Scientist: The target is a TetR/AcrR family transcriptional regulator from Actinomycetes: MSPEASPDRRAALKTRHRQAIVDAAAALMEERSGTDFTVDELAERADLSRRTVFNHFSSVDEVVTKVCGDALNAVVETLAAVPPNGDGTEGSMMEEVAAAFRSTDLVTPLAYLTRMLGGPTEDPSPRQALMIIRVFTEVSNRLLAAMLRRRPDADKLAVHLLVGSVAGGVAVLYQHWAAETGAVDTPDSRRVWARHLEQLIGAVRDGHGAESAPPSHTKPPRLMA

The starting design is an 87-residue minibinder: GPLENLLAAAPGLSSEAILKLFKLVGGFNFIIKNPKASEKTDRAVVEYLAREVSKEFPPSSPARKSAQALLDAMNRFVDEKAREARQ

Predicted complex (target, then binder):
Amino acid sequence: MSPEASPDRRAALKTRHRQAIVDAAAALMEERSGTDFTVDELAERADLSRRTVFNHFSSVDEVVTKVCGDALNAVVETLAAVPPNGDGTEGSMMEEVAAAFRSTDLVTPLAYLTRMLGGPTEDPSPRQALMIIRVFTEVSNRLLAAMLRRRPDADKLAVHLLVGSVAGGVAVLYQHWAAETGAVDTPDSRRVWARHLEQLIGAVRDGHGAESAPPSHTKPPRLMA
Amino acid sequence: GPLENLLAAAPGLSSEAILKLFKLVGGFNFIIKNPKASEKTDRAVVEYLAREVSKEFPPSSPARKSAQALLDAMNRFVDEKAREARQ
């Protein structure tokens, strides 16, 4: 019937189907402590057809990327929830991003990510490597979009470089943290994460602003880009 | 090098194109920062990024040429890393 198939109802149905697929994937991932399931299993769990699943996602890996990205989304939400407070310079924007990372629990979702991808390893499989890259890219894109909405008059290249530097650095910290701590959520692993995060923030700040570091031979890390 | 050339091209690129460049740099950084990752894993990352370049940059564009140079540099780095691991 035409009134029951209005554009608003169709959009709402697509949203519910997409969310059902994501929820099903998250459930399967938790039950199996991993991502070893098929599109058929995903469709069955979501109570949808294979065709409907493929209308929303091109692969299991794409759905897994969405699930893991959502687990890390709290940093994006933290940034988006606080109104801009400062003059919009690179230094002001750096402090806003730093505050979002400091105030967000990233250990819980990073431990989850590591467990779902098969545990910590210095020799990641091809699938583990690609999933890590995809997840951090997805979160970086969301963080960038949030920052551009927050600062619509800012120099877009400067925003891209700042977000890229921080997000790229966090991806590096994740790998070192996981190798050093086993990616377990303990008071010790949280202290390691916090220490590494402060080192990254300090390095990015020194590379993007006036040099105010102590009189040591401290060299800013190279920007990821 | 190829990374510097790609970054030098960034001022002329749209915001969307710059976001896609972050994916390339992120992948290369992954390979560099994981010295114990196997050659198989490194090649998978490069192949993925090559597919992304093909999707995002027209074949004749200056950005495509720079991105391809970066992919070539990544392959050379993987070759060297794999050779050292065999020693």

Where do they meet?

Colleague: Binder helix 2 lies against target helices bearing I133, T137, L144 and H160. The following loop and helix 3 cover the target's E122 to R134 stretch. Every residue we discuss above 87 is the target's; the rest are the binder's. All structures and binding effects here are computed, not measured.

Scientist: Would you keep S15→E + K40→E or drop it?

Colleague: Keep it; predicted binding improves, making this our template, the design to build on. Position 15 still only grazes H160, and position 40 still rests on P126. Both mutations add negative charge, but the contacts don't explain the gain.

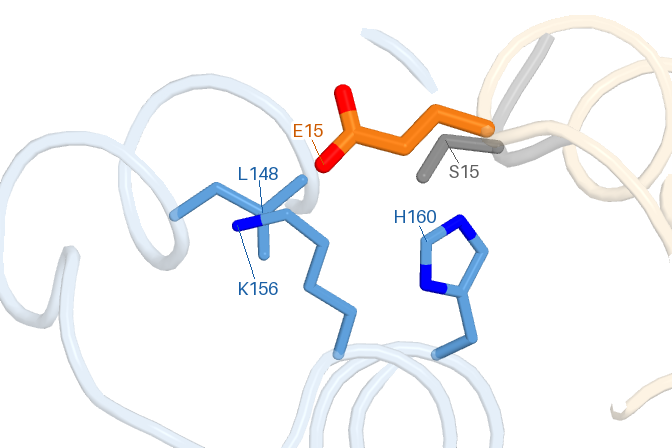
S15→E near target L148, K156 and H160, with the old side chain gray, the new orange and target residues blue. In every panel, a dashed line is a polar contact in that particular model; the text counts only contacts that most of the models share.

Scientist: Quick sanity check on L7→V + E15→Y + I18→T: gain, loss, or wash?

Colleague: A large predicted loss, with no reliable placement of the binder. I18 packs against H160, which smaller, polar threonine may cover poorly, though this trial doesn't isolate it.

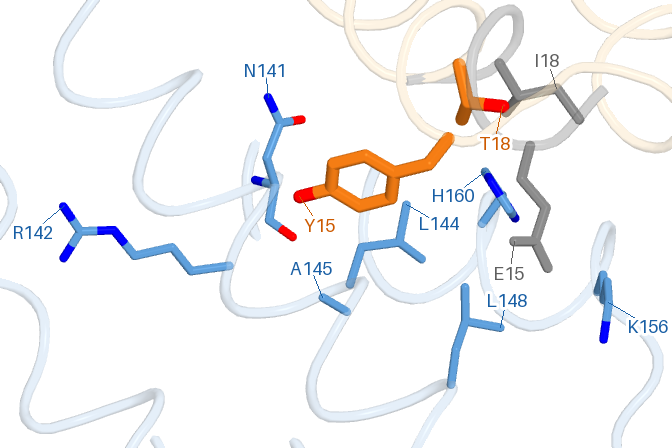
E15→Y and I18→T overlaid on the template's pose, near target L144, L148 and H160.

Scientist: Does N29→W + I32→F leave affinity intact?

Colleague: No, predicted affinity drops. In the template, helix 2's N29 brushes L223 and I32 meets P220. The binder shifts, and neither bulky aromatic finds a lasting partner.

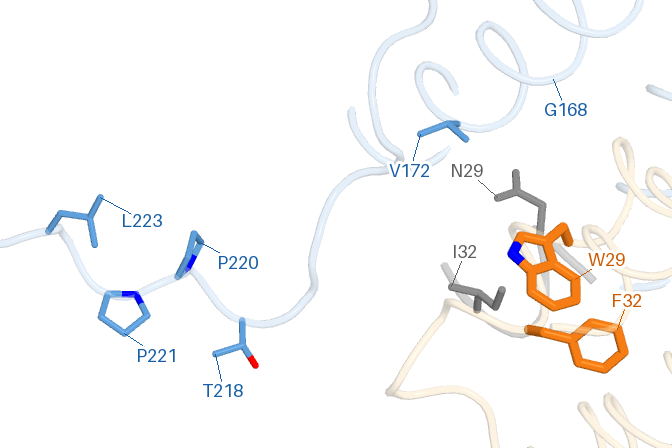
N29→W and I32→F near target V172, P220 and L223.

Scientist: Keep or drop K23→E + F30→I + Y48→L?

Colleague: Drop it; modelled binding suffers badly, and the pose becomes uncertain. F30 normally nestles among P124, A129, I132 and I133, while Y48 covers L130 and R134. Losing both rings may be costly, as may reversing the charge beside T137.

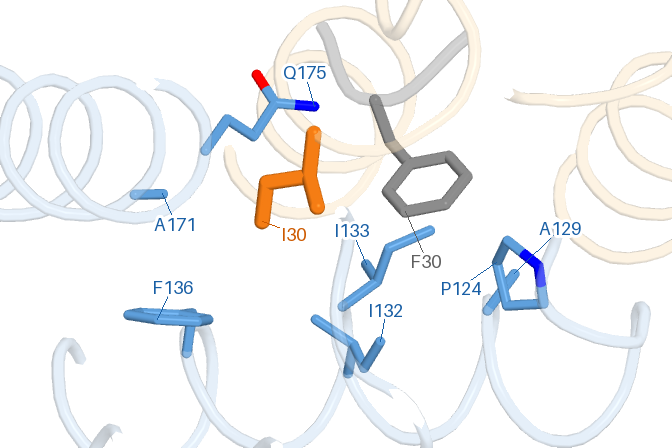
F30→I among target P124, A129, I132 and I133.

Scientist: P11→L + V25→I + S38→K: gain, loss, or wash?

Colleague: A heavy computed loss. The template has P11 against L157, V25 against M224, and S38's backbone hydrogen-bonded to D123. Two mutations fall in loops and might reshape them, but without a dependable pose the cause stays open.

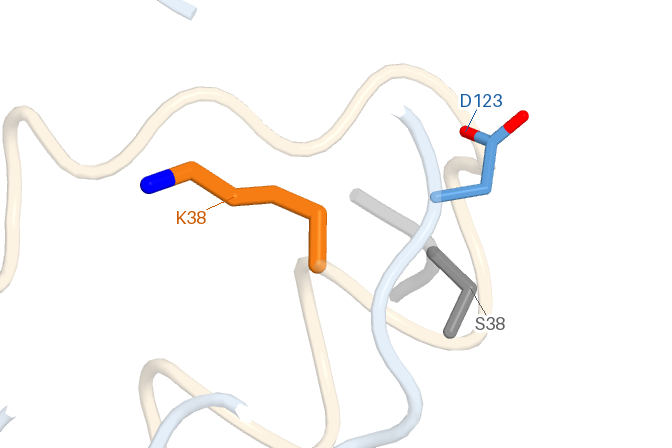
S38→K beside target D123.

Scientist: Does affinity hold with K23→H + G27→E?

Colleague: No, it is predicted to fall. On helix 2, H23 trades lysine's T137 packing for a hydrogen bond to N141, and E27 bonds to T137. But the binder moves, pulling F30 and A37 off P124 and breaking N34's bond to Q175. Those losses may outweigh the new bonds.

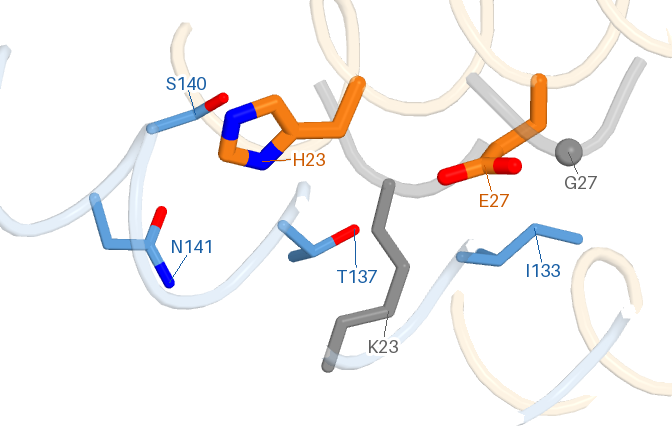
K23→H and G27→E near target I133, T137 and N141.

Scientist: Would you keep E15→Y + I32→F + F77→N?

Colleague: No; expected binding is much weaker, with no trustworthy pose. E15 skims L148 and H160, and I32 contacts P220. F77, in helix 4, has no regular target partner, so asparagine might instead unsettle the binder's fold. Any of them could be responsible.

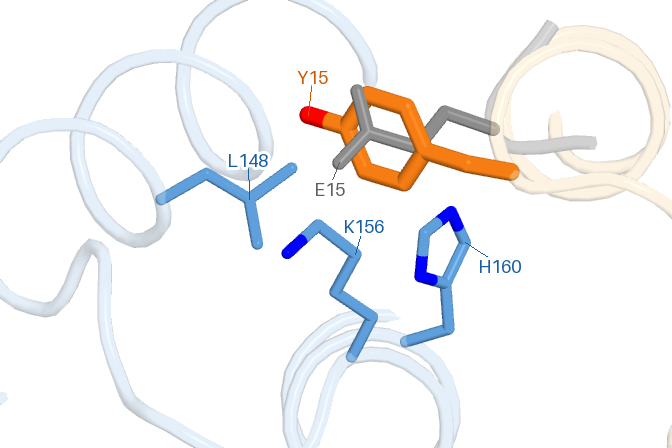
E15→Y near target L148, K156 and H160.

Scientist: Quick check on G27→L + K36→N: gain, loss, or wash?

Colleague: A predicted loss. Neutral asparagine gives up the loop's salt bridge from K36 to E122, while leucine merely grazes T137. The binder shifts, and again F30 and A37 leave P124.

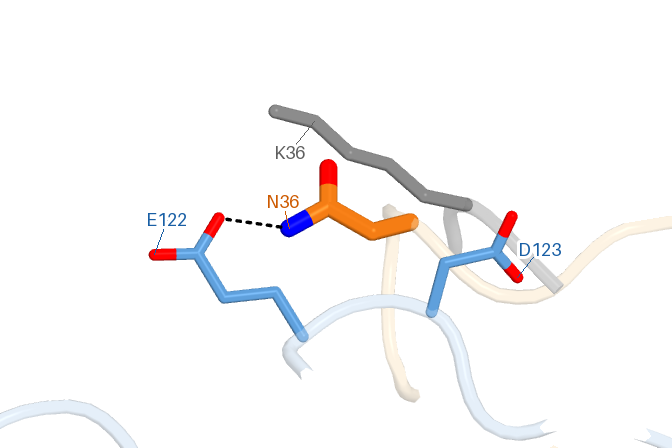
K36→N beside target E122 and D123.

Scientist: Does F28→I + Y48→Q preserve affinity?

Colleague: No, computed affinity drops, and the binder sits differently. F28's packing against L223 and Y48's against L130 and R134 both disappear, perhaps because the replacements lack broad aromatic faces.

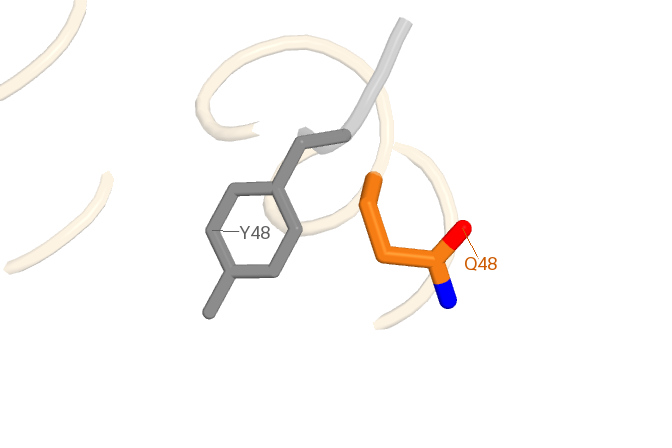
Y48→Q, with the template overlaid on the variant's pose.

Scientist: Keep or drop F30→M + T41→I?

Colleague: Drop it; predicted binding suffers severely, leaving no convincing pose. Flexible methionine may fill F30's hydrophobic niche poorly. Helix 3's T41 hydrogen-bonds to the backbone of P124, and isoleucine has no hydroxyl to offer. Their effects can't be separated here.

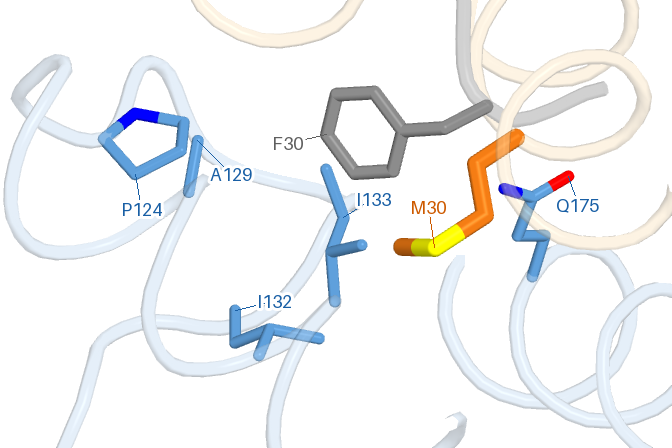
F30→M among target P124, A129, I132 and I133.

Scientist: And V45→A: gain, loss, or wash?

Colleague: A large predicted loss from one mutation. V45 on helix 3 presses against I133; with alanine, the binder can't be placed reliably. A lone methyl probably falls short of that hydrophobic contact.

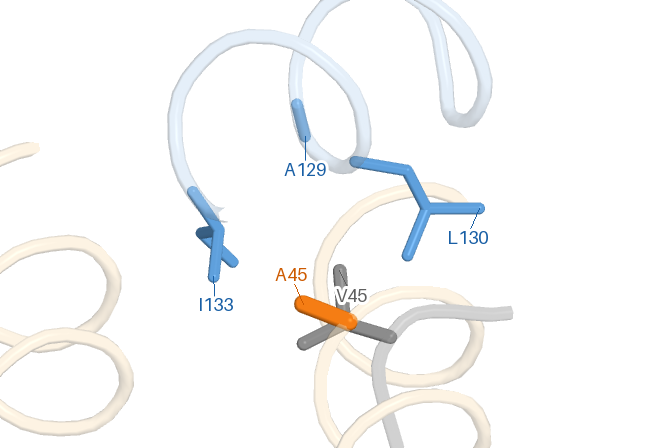
V45→A near target A129, L130 and I133.

Scientist: Does K23→P + L24→M + A37→V leave affinity unchanged?

Colleague: No, predicted affinity actually increases, and this becomes the template. The pose shifts, yet position 23 stays on T137, 37 stays on P124, and 24 still lacks a consistent partner. Valine offers the target's proline more nonpolar surface, but no mutation can be credited alone.

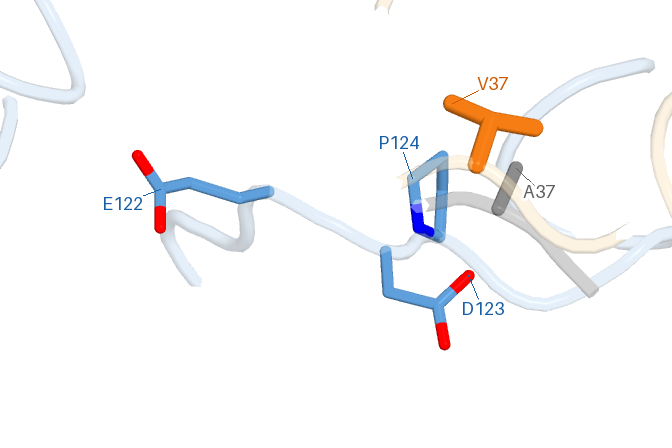
A37→V beside target E122, D123 and P124.

Scientist: Would you keep P2→Y?

Colleague: Either way; modelled binding hardly changes, so the template stands. The binder shifts, and this helix 1 position exchanges glancing contacts with R222 and L223 for equally faint ones around G164.

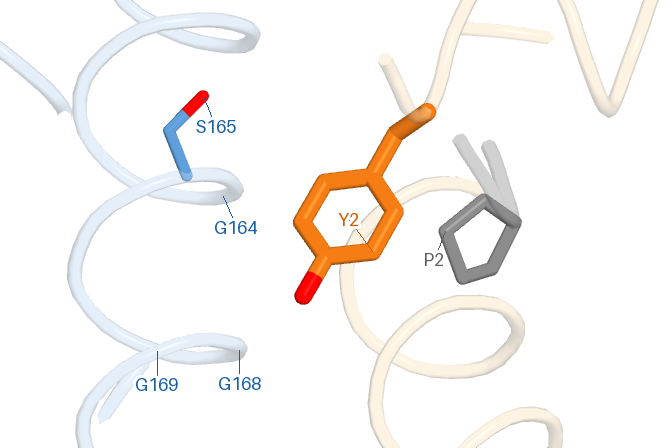
P2→Y near target G164, S165 and G168, with the template overlaid on the variant's pose.

Scientist: Is N34→R + Y48→K a gain, loss, or wash?

Colleague: A steep computed loss, with the pose unresolved. Loop residue N34 only brushes Q175, whereas Y48 lies on L130 and R134. Lysine removes that ring and could repel R134, though the new arginine may contribute too.

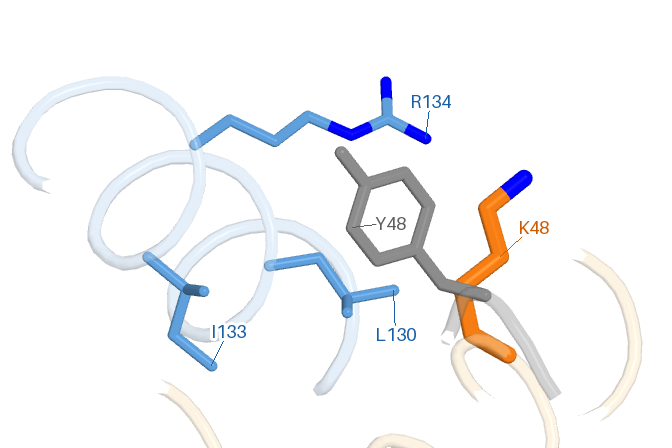
Y48→K near target L130, I133 and R134.

Scientist: Does G26→N leave affinity intact?

Colleague: Predicted affinity actually rises sharply, giving a new template. Glycine had no stable contact from this spot on helix 2. Asparagine packs against F136 and hydrogen-bonds to its backbone, T137 and S140; an amide both donates and accepts, which likely suits this polar patch. As the binder resettles, F30 reaches F136 and S38 adds a bond to D123.

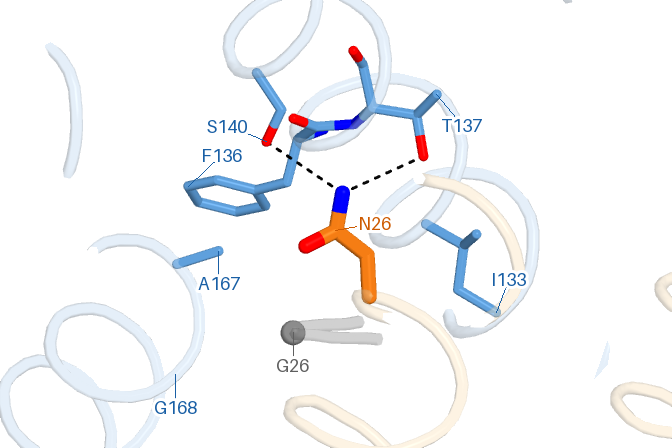
G26→N near target F136, T137 and S140.

Scientist: Keep or drop K36→H?

Colleague: Either way; expected binding is about level, and the template retains lysine. Histidine loses the E122 salt bridge, suggesting it is dispensable here and may not explain the earlier G27→L + K36→N result.

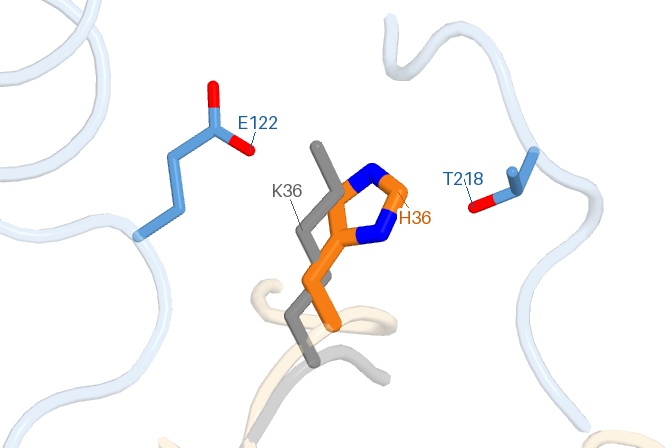
K36→H near target E122 and T218.

Scientist: L3→V + V37→Y: gain, loss, or wash?

Colleague: A large predicted loss. Neither residue at position 3 holds a target contact. Tyrosine keeps P124 and adds A129, but the binder shifts: I18 leaves H160, F22 leaves L144, and N26 loses its T137 bond. Bulk in the loop may displace helix 2, although L3→V isn't ruled out.

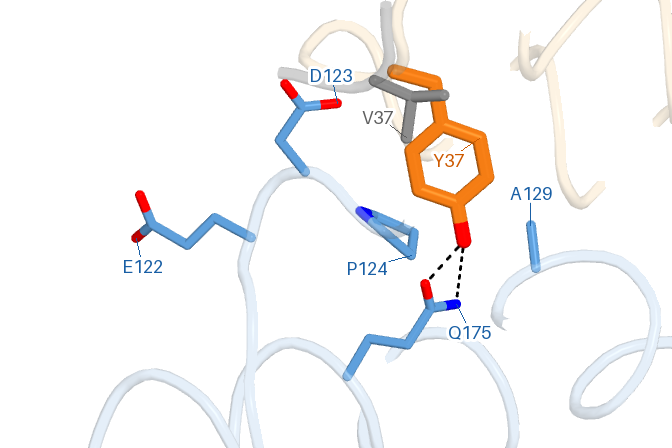
V37→Y near target P124 and A129.

Scientist: Which design comes out best?

Colleague: The one carrying S15→E + K23→P + L24→M + G26→N + A37→V + K40→E, predicted to bind far better than the start, with a confidently modelled interface: GPLENLLAAAPGLSEEAILKLFPMVNGFNFIIKNPKVSEETDRAVVEYLAREVSKEFPPSSPARKSAQALLDAMNRFVDEKAREARQ

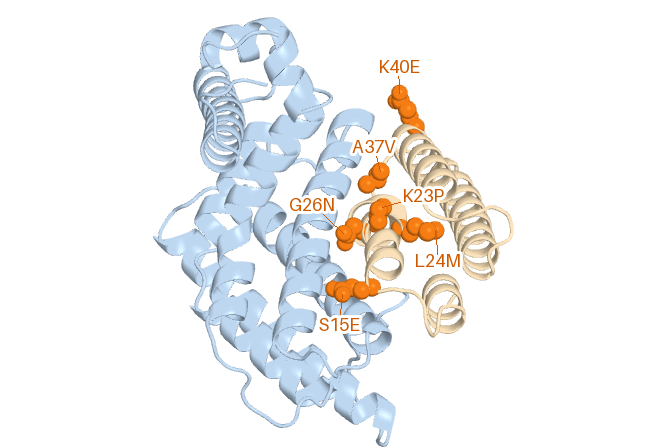
The final complex, with the target pale blue, the binder pale orange and mutated side chains as orange spheres.

Scientist: So what does this target want from a binder?

Colleague: The predictions favor hydrophobic packing around a few well-placed hydrogen bonds. On helix 2, that means asparagine at 26 for F136, T137 and S140, flanked by nonpolar side chains: I18 on H160, L19 and F22 on L144, and F30 on I132 and F136. The loop pairs compact V37 with P124 and S38 with D123, while position 36 tolerates histidine. Helix 3 supplies T41's hydroxyl for the P124 backbone, valine's bulk at 45 for I133, and an aromatic at 48 for L130 and R134.

The evidence is cleanest for choosing asparagine at 26 and avoiding alanine at 45. Combined mutations also argue, less directly, against removing the rings at 30 and 48, putting positive charge beside R134, crowding position 37, or adding contacts at the expense of existing packing.